Side-chain changes in a minibinder against an MD-2-related protein

The starting design is a 66-residue minibinder that lays two helices against an MD-2-related lipid-recognition domain-containing protein from Periophthalmus magnuspinnatus. All complexes here are computer models, and the binding outcomes are predicted from them rather than measured.

Target sequence: SKTCLNCTIIMIRLIKSMQVLGFEWKNCGKPDDPAVLNTLNVAPDPISIPGQLKADASGRTAVELISPLALNMTIEKAVAGFWVKIPCVDDMGSCHYSDACDVLNMLVPPGQDCPEPLHAYGLPCRCPFKAGLYSLPPSDFFIPNLDLPYWLTNGKYRARGMLGQDGAELGCLELGLTIHSG

Starting design: GLTEENIREFFEFYYEFGREMGWSIEEAADLFREFLRSTFNLSEERIEYIVDSFREFWREEDRRRQ

The binder's first helix supplies most of the interface. Its Glu9, Phe10, Phe13 and Tyr14 lie along a target strand-and-loop segment bearing Val79, Ala80, Phe82, Val84 and Ile86. Farther along, binder Phe17, Glu20, Met21 and the loop residue Trp23 meet target Pro87, Val89, Tyr150 and Trp151. Leu31, Phe35 and Thr39 in the binder's second helix, with Phe40 just beyond, complete a largely nonpolar interface.

Round 1 makes Phe35Ser in the second helix, and the design ranks far worse than the start. Phe35 rests against target Val84, whereas the serine variant cannot be placed reliably on the target. Serine is probably too small to cover the surface that the ring covers. The starting design remains the current lead.

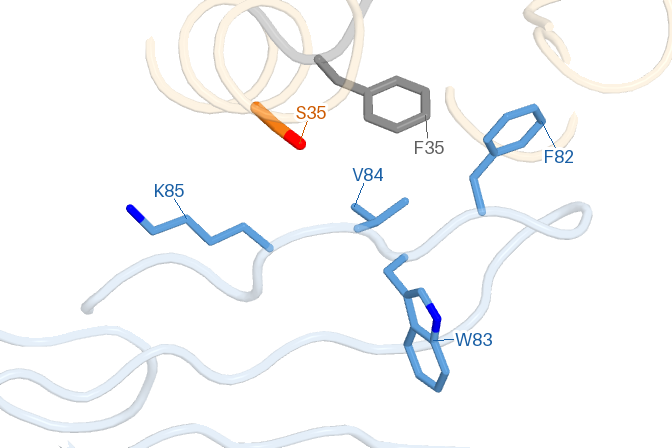
Phe35Ser beside target Phe82, Trp83 and Val84, with the old side chain gray, the new one orange and target residues blue. In every panel, a dashed line is a polar contact in that particular model; only those that persist from model to model count as bonds in the text.

Round 2 pairs Phe13Trp with Phe35Ile and is far inferior by the score. In the current lead, Phe13 spans target Val79, Val84 and Ile86, and Phe35 also meets Val84. The variant has no dependable pose. Both replacements are hydrophobic, which suggests that shape matters too, but their effects cannot be separated.

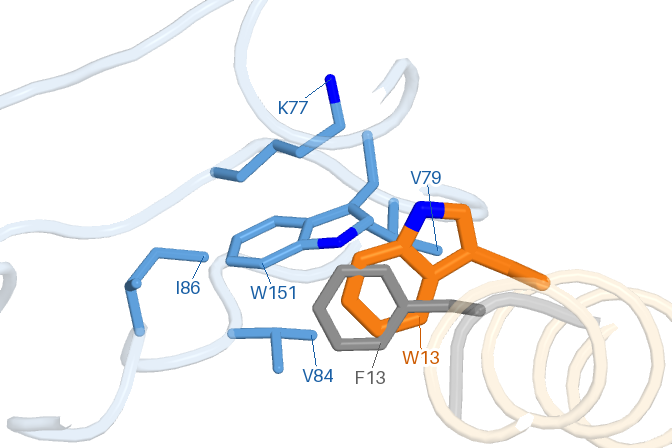
Phe13Trp among target Val79, Val84, Ile86 and Trp151.

Round 3 tries Tyr14Ile in the first helix, which ranks far worse. The tyrosine lies against target Val84, and with isoleucine the binder's placement becomes uncertain. A shorter, branched side chain may fail to reach the valine as the ring does.

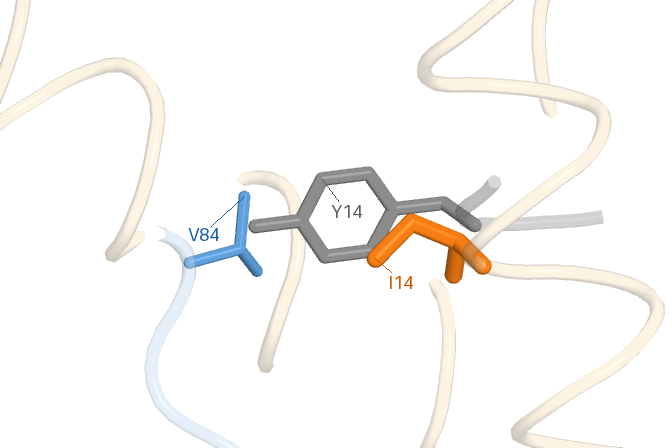
Tyr14Ile next to target Val84.

In round 4, Phe13Met leaves the design far inferior by the score. Phe13's contacts with target Val79, Val84 and Ile86 give way to a complex too uncertain to interpret. Methionine is nonpolar, but its flexible chain is probably a poor substitute for a flat ring bridging these side chains.

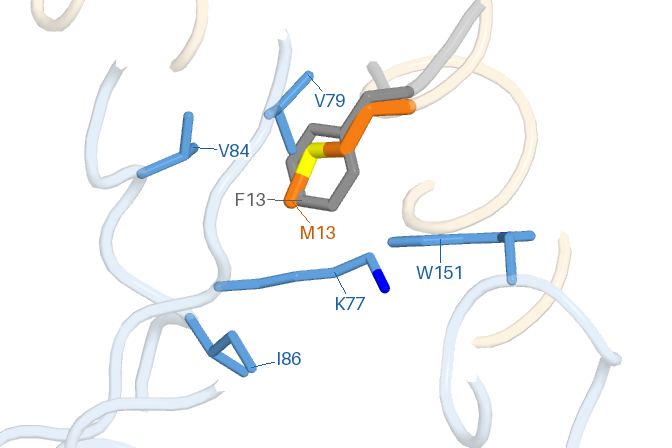
Phe13Met with target Lys77, Val79, Val84 and Ile86.

Round 5 combines Glu9Leu, Phe13Val and Glu20Pro, and ranks far worse. The original residues touch target Ala80, the patch around Val79, and Tyr150, respectively, but no trustworthy pose emerges for the variant. Valine removes a ring, and proline lacks the backbone NH used in helical hydrogen bonds, so either might contribute. The starting design is still the current lead.

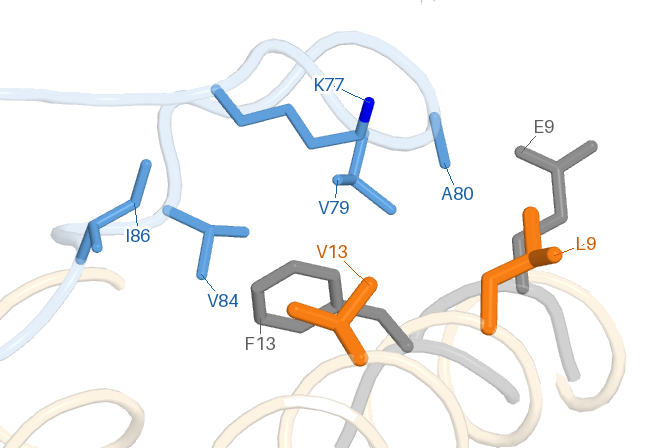
Phe13Val and Glu9Leu near target Val79, Ala80 and Val84.

Round 6 introduces Asn6Ile and Glu20Tyr at opposite ends of the first helix, and the result ranks better. Asn6 only grazes target Ala80 and Phe82, while Ile6 settles against both. Position 20 trades target Tyr150 for Pro149 and Trp151. Binder Phe13 and Glu16 also gain target Trp151, and Phe17 gains Leu152, although Phe10 loses Ala80 and Phe13 loses Ile86. Fuller nonpolar coverage at both ends plausibly explains the gain, with neither change isolated. Both carry forward into the current lead.

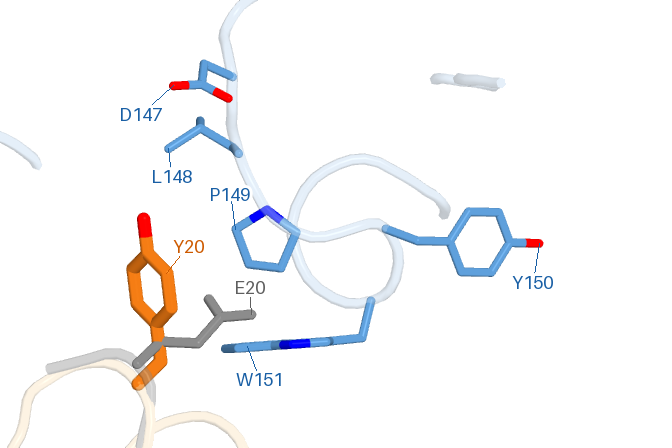
Glu20Tyr beside target Pro149, Tyr150 and Trp151.

Round 7, with Ile6Leu, Glu16Val and Tyr20Phe, is far inferior to this new lead by the score. Leu6 keeps target Phe82 but loses Ala80, and Val16 stays on Trp151. Phe20 keeps target Pro149 and exchanges Trp151 for Leu148 and Leu152. The lost contacts or valine's weak preference for helices may be responsible, and the added hydrophobicity does not compensate.

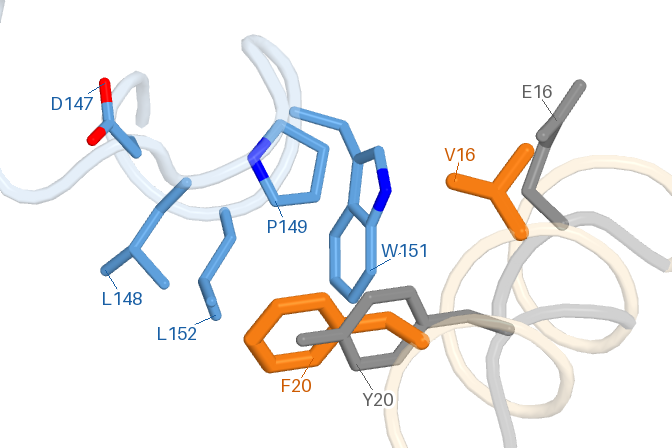
Tyr20Phe and Glu16Val near target Leu148, Pro149, Trp151 and Leu152.

Round 8 makes Tyr14Val and Phe35Ile, and the pair ranks worse. Both original rings touch target Val84. Ile35 still does, but Val14 has no lasting contact with the target. Binder Phe10 picks up target Ala80 and Val84, while Phe13 loses Val84 and Trp23 loses Pro87. This fits a need for reach at position 14, although Ile35 may share the cost.

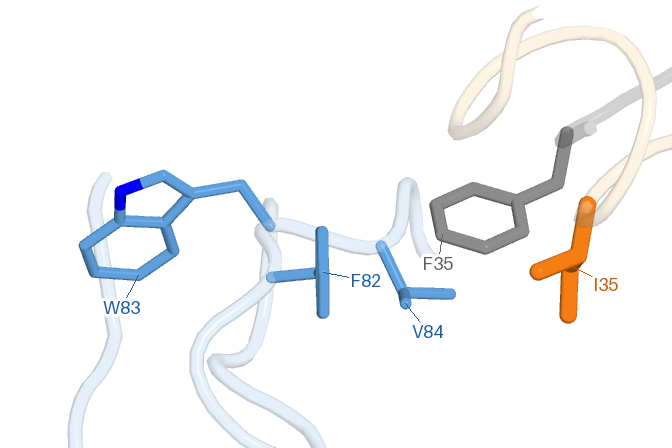
Phe35Ile alongside target Phe82, Trp83 and Val84.

With Ile6Phe and Phe13Val, round 9 ranks far worse. Ile6 sits on target Ala80 and Phe82, and Phe13 links Val79 and Val84 with Trp151. The variant gives no reliable arrangement to compare. Shrinking position 13 could break that link, though the bulkier residue at 6 cannot be excluded.

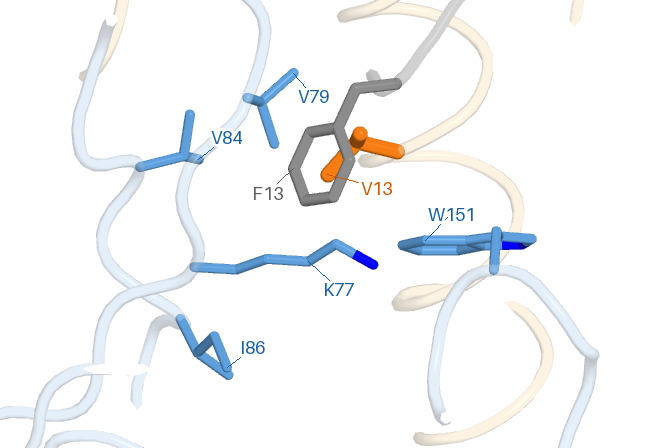
Phe13Val amid target Val79, Val84 and Trp151.

Round 10 tests Phe35His alone and comes out about level by the score. Histidine meets target Val84 as phenylalanine does. Set beside the serine result, this suggests that the position tolerates polarity if the side chain keeps a ring's bulk. The change is not kept.

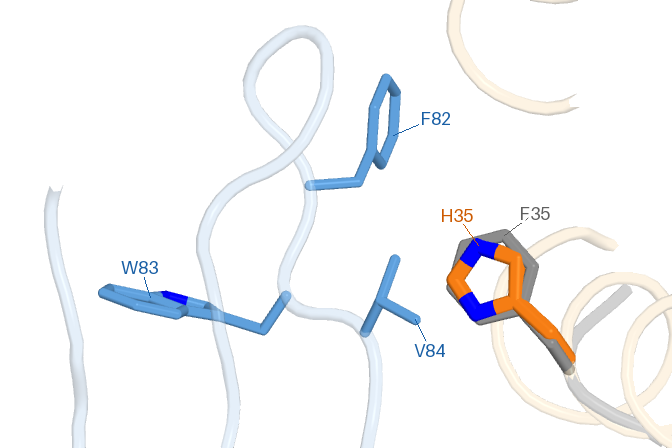
Phe35His next to target Phe82, Trp83 and Val84.

Round 11 brings Phe17Gln, Met21Leu and Phe40Leu, which together are far inferior by the score. Phe17 contacts target Ile86, Pro87, Trp151 and Leu152, of which Gln17 retains only Trp151. Leu21 and Leu40 preserve the contacts with target Val89 and Phe82, respectively. Elsewhere, binder Phe13 gains target Lys77 and Ile6 loses Phe82. A polar amide in the nonpolar niche at 17 is the likeliest cause, though it is not tested alone.

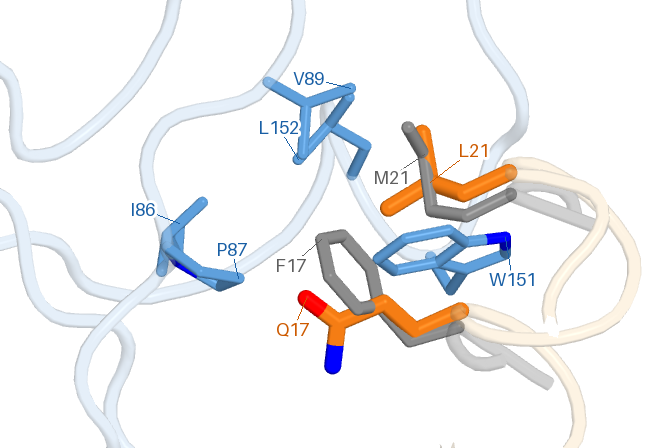
Phe17Gln and Met21Leu near target Ile86, Pro87, Val89 and Trp151.

Round 12 applies Glu9Leu, Phe10Val and Phe17Val, and the design ranks far worse. In the current lead, Glu9 touches target Ala80, Phe10 covers Val79 and Phe82, and Phe17 sits between Pro87 and Trp151. The variant's position on the target is unresolved. Replacing two rings with valines probably leaves gaps and may also weaken the helix.

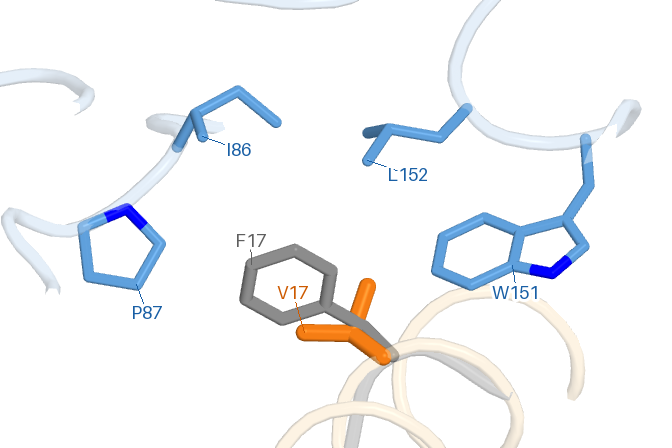
Phe17Val, laid onto the earlier design's pose, with target Ile86, Pro87, Trp151 and Leu152.

Phe10Ala and Phe13Tyr make up round 13, which is far inferior by the score. The two phenylalanines jointly cover target Val79, Phe82, Val84 and Trp151, and without them no convincing pose is found. Alanine removes most of one side chain, and tyrosine may push a hydroxyl into nonpolar surroundings. Either could account for the drop.

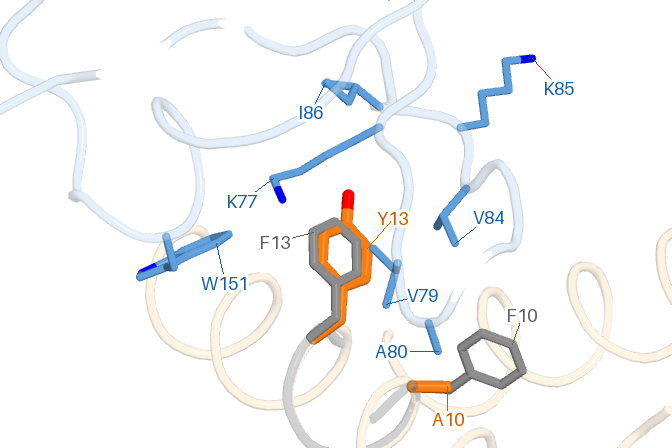
Phe13Tyr and Phe10Ala beside target Val79, Ala80, Val84 and Trp151.

Round 14 makes Trp23Tyr in the loop after the first helix, and the design is superior by the score. Trp23 lies against target Pro87 and Val89, while the smaller tyrosine only brushes them. The contacts do not explain the improvement. Tyr23 joins Ile6 and Tyr20 in the current lead.

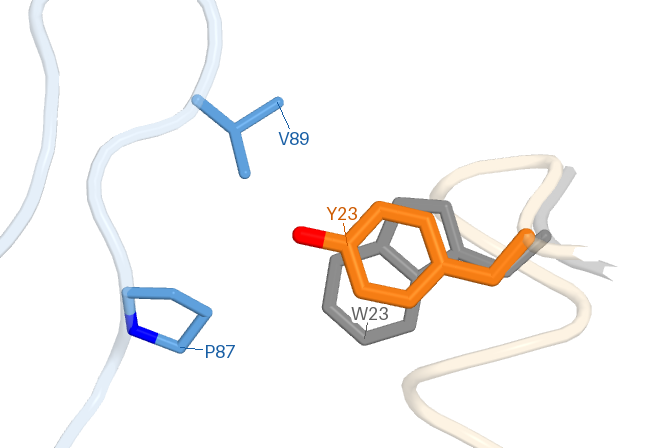
Trp23Tyr by target Pro87 and Val89.

Round 15 combines Tyr14Phe, Phe32Leu and Phe35His, and ranks better. Phe14 drops the hydroxyl and keeps a ring on target Val84. Position 32, in the second helix, makes no persistent target contact before or after. His35 holds target Val84 but gives up Phe82, which Phe35 also touches in the preceding lead, and binder Phe13 regains target Ile86. Since Phe35His alone is about neutral in round 10, the gain may come from position 14, position 32 or the combination. All three carry forward.

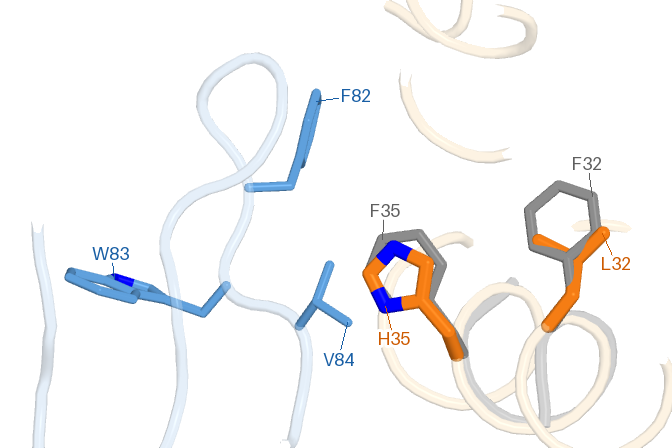
Phe35His and Phe32Leu with target Phe82, Trp83 and Val84.

Round 16 tries Ile6Thr, Phe14Met and Glu16Asp, and ranks far worse than the current lead. Thr6 still meets target Ala80 and Phe82, and Asp16 still meets Trp151, but Met14 loses the contact with Val84. The missing ring may matter, as may threonine's polarity and aspartate's low helix propensity. None is kept.

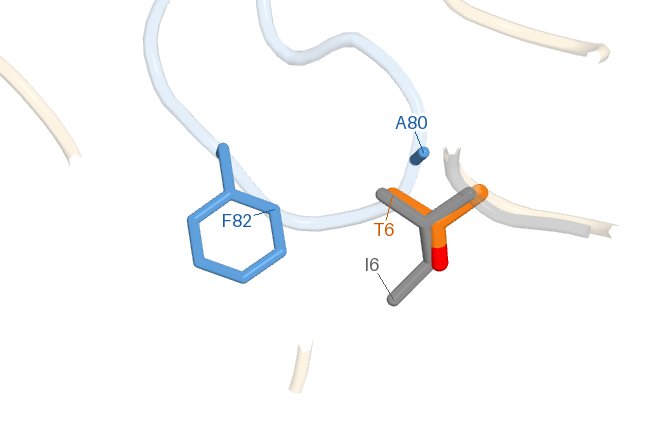
Ile6Thr beside target Ala80 and Phe82.

The best design overall is the one from round 15, carrying Asn6Ile, Tyr14Phe, Glu20Tyr, Trp23Tyr, Phe32Leu and Phe35His. It ranks far better than the start, and its interface is predicted with confidence.

Final design: GLTEEIIREFFEFFYEFGRYMGYSIEEAADLLREHLRSTFNLSEERIEYIVDSFREFWREEDRRRQ

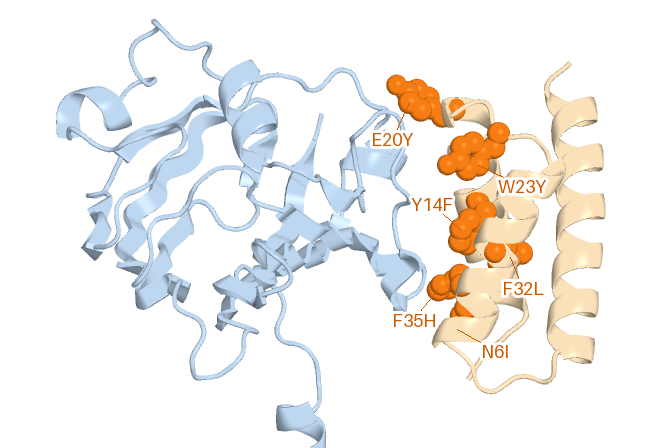
The whole final complex, with the target pale blue, the binder pale orange and side chains that differ from the start as orange spheres.

The predictions favor a helical face rich in aromatic rings. Binder Phe10 covers target Val79 and Phe82, Phe13 bridges Val79, Val84, Ile86 and Trp151, Phe14 reaches Val84, and Phe17 joins Ile86 and Pro87 to Trp151 and Leu152. Single changes support rings at 13 and 14, while the evidence at 10 and 17 comes from combinations. At the ends of this face, the favored pairing is Ile6 against target Ala80 and Phe82 with Tyr20 against Leu148, Pro149 and Trp151. Binder position 23, by target Val89, does better with tyrosine than tryptophan, and position 35 accepts phenylalanine or histidine. The predictions argue against serine at 35 and against trading the central rings for small, branched or flexible side chains, even hydrophobic ones.